# Sequence edits in a nanobody binder against an ACB domain-containing protein from Agaricales

Target, ACB domain-containing protein (Agaricales): MRPFSSREFYIPRQSSSAIMSEAKFNKAVEIIQSLPKDGPVKPSQEDQLFFYARYKQATIGDVNTTRPGMLDFTGKAKWDAWASVKGTSKEDAYKQYVERLIEILKAAGDEASKKHIEEIEAA

Starting nanobody, numbered sequentially along the chain: QVQLQESGGGLVQAGGSLRLSCAGSGRNVSFYSMAWFRQAPGKEREFVSSINLDDGSTVYRDSVKGRFTIARDNAANAVYLQMNSLKPEDTAVYYCAASRGVFGPEYWGQGTQVTVSS

The structures and the binding outcomes described here are all computed, not measured, and any of them could be mistaken.

1. The first variant carries F103P in CDR3, with the starting design as the reference. F103 sets its aromatic ring against the target's I32, L35, P43, Q48 and F51. Affinity of the binder for the target following F103P, with the starting design as reference, is predicted to decrease sharply, so F103 stays. The model finds no reliable placement for P103, and its contacts cannot be read. Proline is smaller and has no aromatic ring, so it probably cannot fill the space that phenylalanine occupies among these largely nonpolar residues.

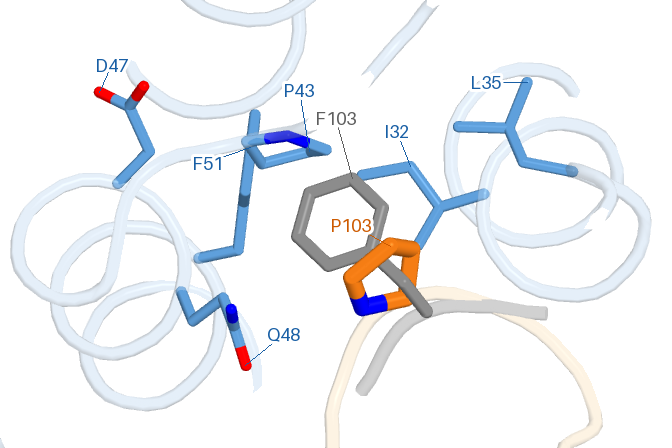
Close-up of F103P, with the old side chain in gray, the new one in orange and target residues I32, L35, P43, D47, Q48 and F51 in blue. Here and below, any dashes link polar atoms that lie close in one sampled model; the text goes by what most predictions agree on, which may be fewer bonds.

2. The second variant carries G104D, also in CDR3. G104 has no side chain, and its backbone hydrogen-bonds to the backbone of the target's I32. My guess, from the computed ranking, is that G104D weakens binding greatly, and the reference is unchanged. No dependable pose emerges for D104, so the fate of the I32 hydrogen bond is unknown. Aspartate adds both bulk and negative charge where glycine has neither, and the site probably has little room for the addition.

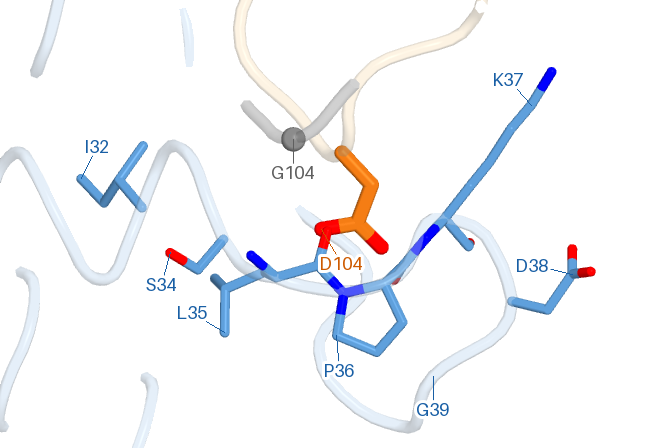
Close-up of G104D, with the variant laid onto the earlier design's pose and target residues I32, S34, L35, P36, K37, D38 and G39 drawn.

3. The third variant combines N52Q + D54E in CDR2 with G101Q in CDR3. In the reference all three positions sit at the edge of the contact: N52 lies near the target's Y55, D54 near Y52, K56 and K78, and G101 near Q48, each making only faint contact. After N52Q + D54E + G101Q, the binder likely binds tighter, and all three edits are carried forward. In the model, Q52 now rests against Y55. E54 forms salt bridges with K56 and K78 and also packs against and hydrogen-bonds to Y52. Q101 packs against Q48 and hydrogen-bonds to it. Longer polar side chains probably reach partners that the shorter ones miss, though the share of each edit is not separated.

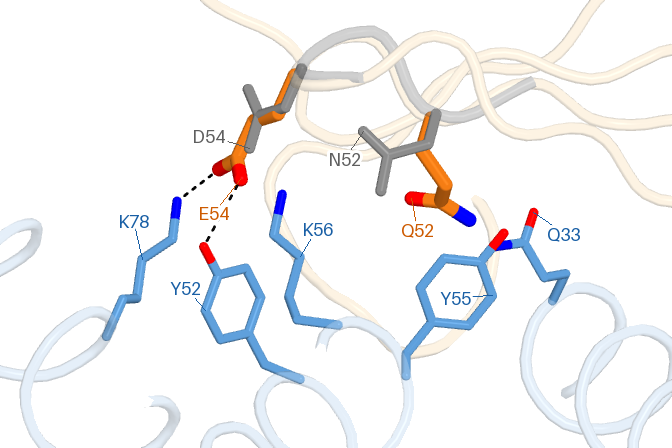
Close-up of D54E and N52Q, with target residues Q33, Y52, Y55, K56 and K78 drawn.

4. The fourth variant carries E106D, near the end of CDR3. E106 makes no steady contact with the target in the reference. Introduced into the reference, E106D is predicted to produce a gain in binding to the target, and D106 is carried forward. D106 packs against the target's K37 and forms a salt bridge with it, while the hydrogen bond from Q101 to Q48 disappears. Both residues are acidic, so charge alone does not separate them; the shorter side chain probably suits the position of K37 better.

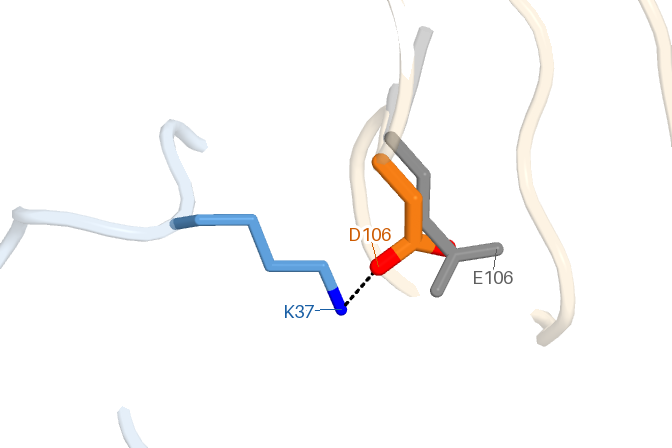
Close-up of E106D, with target residue K37 drawn.

5. The fifth variant combines D55T + S57R, both in CDR2. In the reference, D55 forms a salt bridge with the target's K56, and S57 packs against and hydrogen-bonds to Y55. Affinity of the binder for the target following D55T + S57R, with the fourth variant as reference, is predicted to increase, and both edits are carried forward. T55 gives up the salt bridge and packs against I60. R57 pairs with E22, hydrogen-bonds to N26 and lies against F25, Y55 and T59; V102 also gains contact with F51. The new positive charge opposite E22 is a likely contributor, but the two edits are not tested apart.

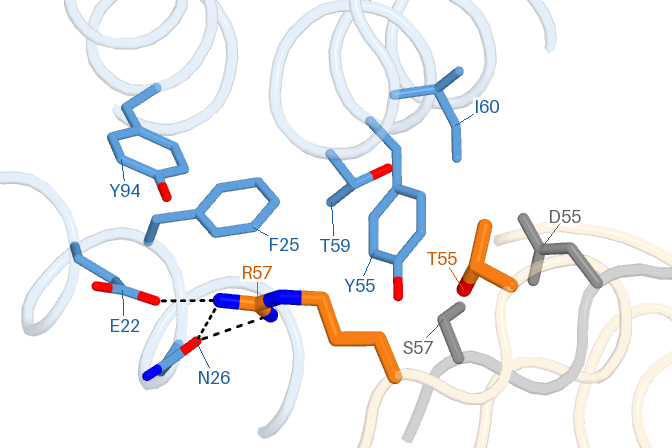
Close-up of S57R and D55T, with target residues E22, F25, N26, Y55, T59, I60 and Y94 drawn.

6. The sixth variant combines S33L in CDR1 with Q101H + F103Q in CDR3. S33 only grazes the target's Q33. Q101 now hydrogen-bonds to Q45 and packs against Q48. F103 keeps its contacts with I32, L35, P43, Q48 and F51, and its backbone hydrogen-bonds to Q48. My guess is that S33L + Q101H + F103Q weakens binding greatly, as the computed ranking has it, and none of the three is kept. None of the new side chains is placed with confidence. A polar glutamine is probably a poor substitute for phenylalanine among mostly nonpolar neighbors, but the blame cannot be divided among the edits.

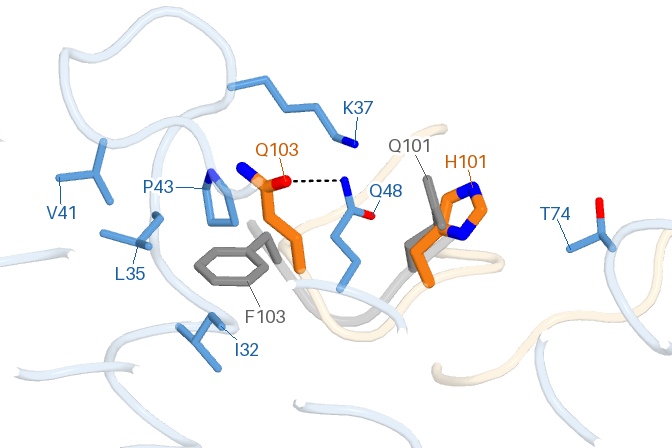
Close-up of F103Q and Q101H, with target residues I32, L35, K37, V41, P43, Q48 and T74 drawn.

7. The seventh variant carries V102N in CDR3. V102 packs against the target's I32, F51 and Y52, and its backbone hydrogen-bonds to Q48. After V102N, the binder likely binds far more loosely, and the reference keeps V102. N102 stays close to I32, Q33, Q48, F51 and Y52 but makes only weak contact with them. Elsewhere, E54 loses its hydrogen bond to Y52 and its salt bridge with K78, and R57 no longer packs against Y55. A polar amide probably gains little from the greasy surface that valine covers.

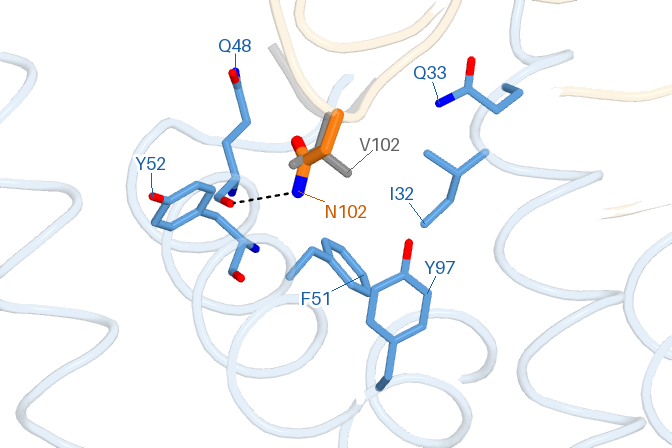
Close-up of V102N, with target residues I32, Q33, Q48, F51, Y52 and Y97 drawn.

8. The eighth variant combines Q52K + E54I in CDR2 with G104Y in CDR3. Q52 packs against the target's Y55, E54 hydrogen-bonds to Y52 and pairs with K56 and K78, and G104 holds its backbone hydrogen bond with I32. Introduced into the reference, Q52K + E54I + G104Y is predicted to produce a large loss in binding to the target, and the reference stands. The model gives no trustworthy positions for the new residues. Isoleucine cannot form salt bridges with the two lysines, which probably counts against it, but the three edits cannot be told apart.

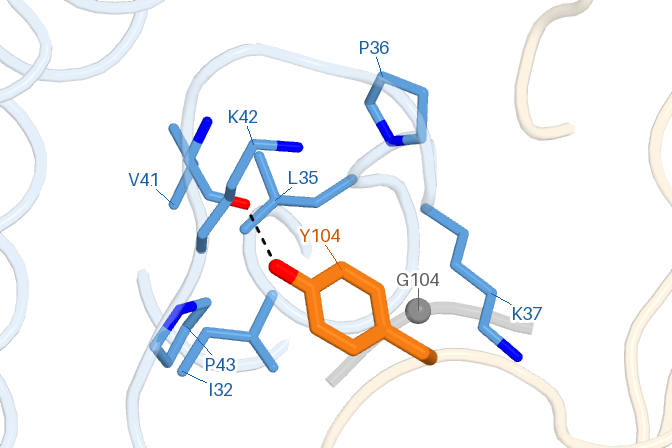
Close-up of G104Y, with target residues I32, L35, P36, K37, V41, K42 and P43 drawn.

9. The ninth variant carries Q101W in CDR3. Q101 hydrogen-bonds to the target's Q45 and packs against Q48. Affinity of the binder for the target following Q101W, with the fifth variant as reference, is predicted to be maintained, and the reference keeps Q101. W101 covers Q48, Y52 and K78 but loses the hydrogen bond to Q45. V102 gains packing on Q48 while losing its backbone hydrogen bond to that residue and its contact with F51, and V59 leaves E30. The broad aromatic surface of tryptophan probably offsets what is lost.

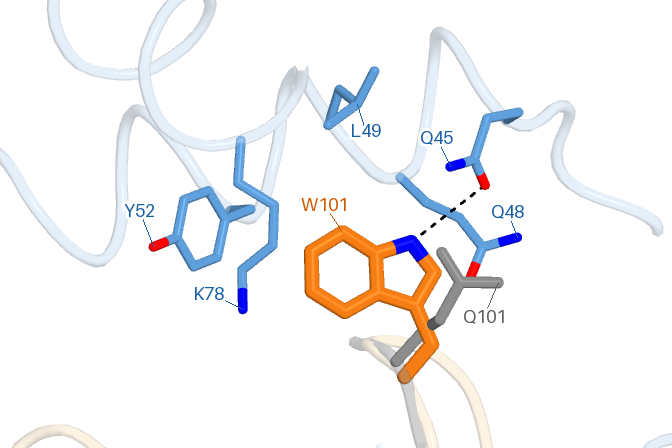
Close-up of Q101W, with target residues Q45, Q48, L49, Y52 and K78 drawn.

10. The tenth variant combines G104P + D106F in CDR3. G104 shares a backbone hydrogen bond with the target's I32, and D106 forms a salt bridge with K37. My guess, again from the computed ranking, is that G104P + D106F weakens binding greatly, and neither edit is kept. Neither new residue settles into a reliable pose. Phenylalanine has no charge to pair with K37, a likely part of the cost, although the effect of G104P is not separated from it.

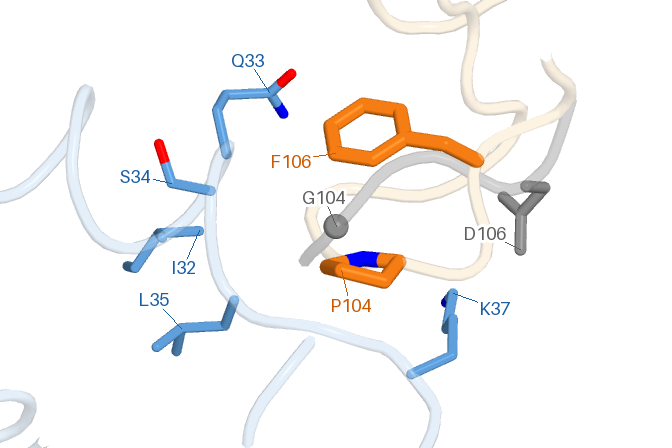
Close-up of G104P and D106F, with the variant laid onto the earlier design's pose and target residues I32, Q33, S34, L35 and K37 drawn.

11. The eleventh variant carries G104S alone. G104 again offers only its backbone, hydrogen-bonded to that of the target's I32. After G104S, the binder likely binds far more loosely, and glycine stays in the reference. S104 is placed clearly: its side chain hydrogen-bonds to the backbone of L35 and it packs against K37, but the backbone hydrogen bond with I32 is gone. The new contacts probably do not repay that loss, which suggests that even a small side chain is costly here.

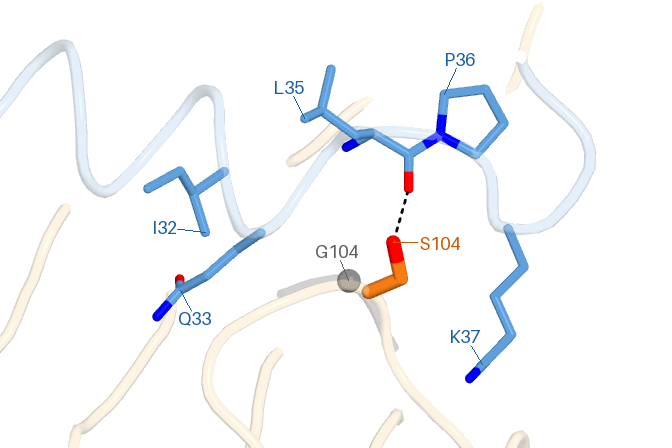
Close-up of G104S, with target residues I32, Q33, L35, P36 and K37 drawn.

12. The twelfth variant combines A35N in CDR1 with V102I + F103M in CDR3. A35 has no steady contact with the target. V102 packs against I32, F51 and Y52, F103 against I32, L35, P43, Q48 and F51, and both hydrogen-bond to Q48 through their backbones. Introduced into the reference, A35N + V102I + F103M is predicted to produce a large loss in binding to the target, and the reference is unchanged. No confident placement is available for the new residues. Isoleucine and methionine are both nonpolar, so polarity at 102 and 103 does not explain the result, and the contacts do not show which edit is responsible.

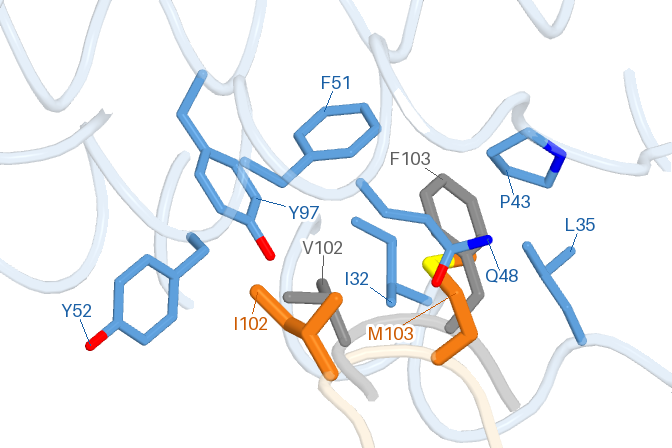
Close-up of F103M and V102I, with target residues I32, L35, P43, Q48, F51, Y52 and Y97 drawn.

13. The thirteenth variant combines R57F in CDR2 with Q101Y in CDR3. R57 pairs with the target's E22, hydrogen-bonds to N26 and packs against F25, Y55 and T59; Q101 hydrogen-bonds to Q45 and packs against Q48. Affinity of the binder for the target following R57F + Q101Y, with the fifth variant as reference, is predicted to decrease, and neither edit is kept. F57 retains the packing but not the polar contacts, and Y101 covers Q48, Y52 and K78. E54 loses its salt bridge with K78, and V102 and F103 lose their backbone hydrogen bonds to Q48. The missing charge opposite E22 is a likely part of the cost, though the pair is not separated.

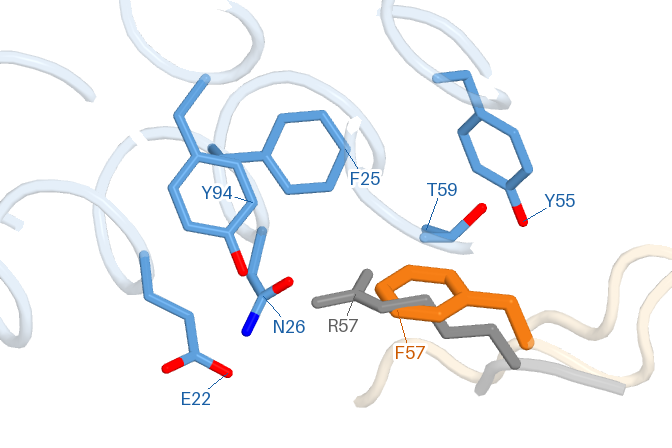
Close-up of R57F, with target residues E22, F25, N26, Y55, T59 and Y94 drawn.

14. The fourteenth variant combines Q52N in CDR2 with V102E + G104S in CDR3. Q52 packs against the target's Y55, V102 against I32, F51 and Y52 with a backbone hydrogen bond to Q48, and G104 hydrogen-bonds through its backbone to I32. My guess is that Q52N + V102E + G104S weakens binding, as predicted, and the reference stands. N52 still packs against Y55. E102 touches F51 and Y97 and hydrogen-bonds to Y97, while S104 hydrogen-bonds to the backbone of L35. The backbone hydrogen bonds of V102, F103 and G104 are lost, as is that of Q101 to Q45, which probably outweighs the gains. Why this loss is predicted to be milder than that of G104S alone is not clear from the contacts.

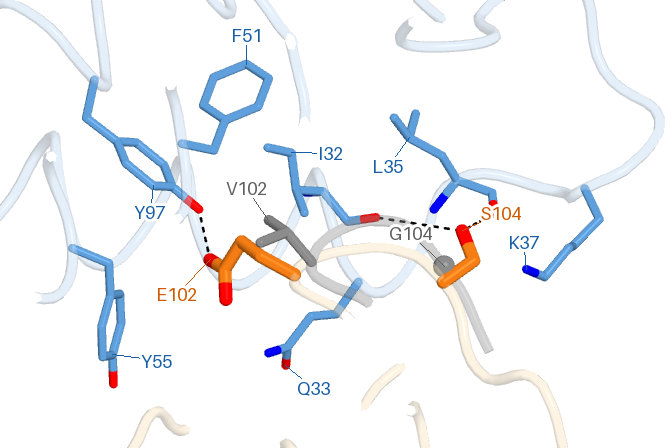
Close-up of V102E and G104S, with target residues I32, Q33, L35, K37, F51, Y55 and Y97 drawn.

15. The fifteenth variant combines R57V in CDR2 with F103N + G104I in CDR3. R57 holds E22, N26, F25, Y55 and T59 on the target, F103 sits among I32, L35, P43, Q48 and F51, and G104 keeps its backbone hydrogen bond with I32. After R57V + F103N + G104I, the binder likely binds far more loosely, and none of the edits is kept. The model places none of the new residues reliably. Valine cannot pair with E22, and asparagine lacks the aromatic ring of phenylalanine; either change may contribute, but the variant does not separate them.

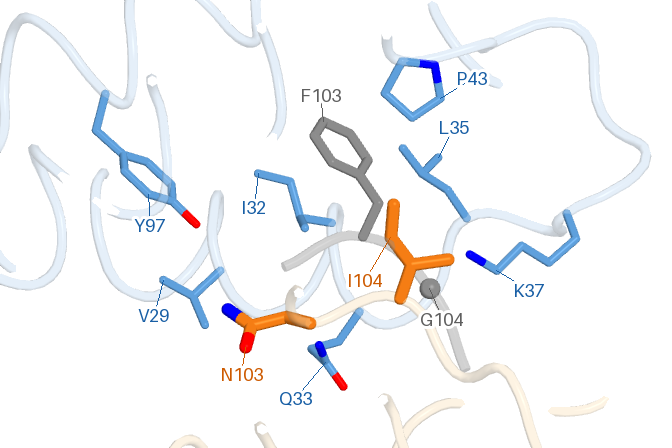
Close-up of F103N and G104I, with the variant laid onto the earlier design's pose and target residues V29, I32, Q33, L35, K37, P43 and Y97 drawn.

The best design overall is the fifth variant, which carries N52Q, D54E, D55T, S57R, G101Q and E106D and is predicted to bind far better than the starting nanobody: QVQLQESGGGLVQAGGSLRLSCAGSGRNVSFYSMAWFRQAPGKEREFVSSIQLETGRTVYRDSVKGRFTIARDNAANAVYLQMNSLKPEDTAVYYCAASRQVFGPDYWGQGTQVTVSS

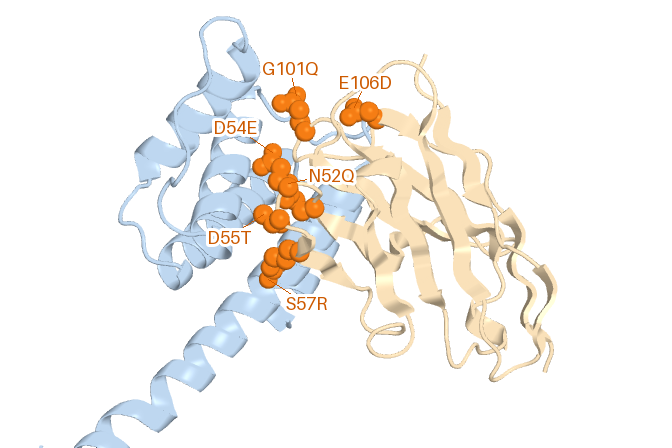
The whole final complex, with the target in pale blue, the binder in pale orange and the side chains that differ from the start as orange spheres.

What this target wants from a binder, as far as the predictions go, is a nonpolar CDR3 tip framed by well-placed charges. At 103 they favor phenylalanine, set among the target's I32, L35, P43, Q48 and F51: proline alone is costly, and no variant with glutamine, methionine or asparagine there holds up, though those three come with other edits. At 102 they favor valine over asparagine; isoleucine and glutamate appear only in losing combinations. At 104 they favor glycine, since aspartate and serine each cost much on their own and no variant with a larger residue there does well.

Around this core, the predictions favor side chains that answer the target's charges. An acid at 54 suits K56 and K78, aspartate at 106 suits K37, and arginine at 57 suits E22 and N26. Of these, only E106D is tested alone, so the value of the other two remains an inference from combined edits. Position 101 looks more permissive, with glutamine and tryptophan predicted to be equivalent, while glutamine at 52 and threonine at 55 are supported only as parts of winning combinations. The main things to avoid are side chains at 104, polar replacements at 102, the loss of the aromatic ring at 103, and uncharged residues where the target presents a lysine or glutamate.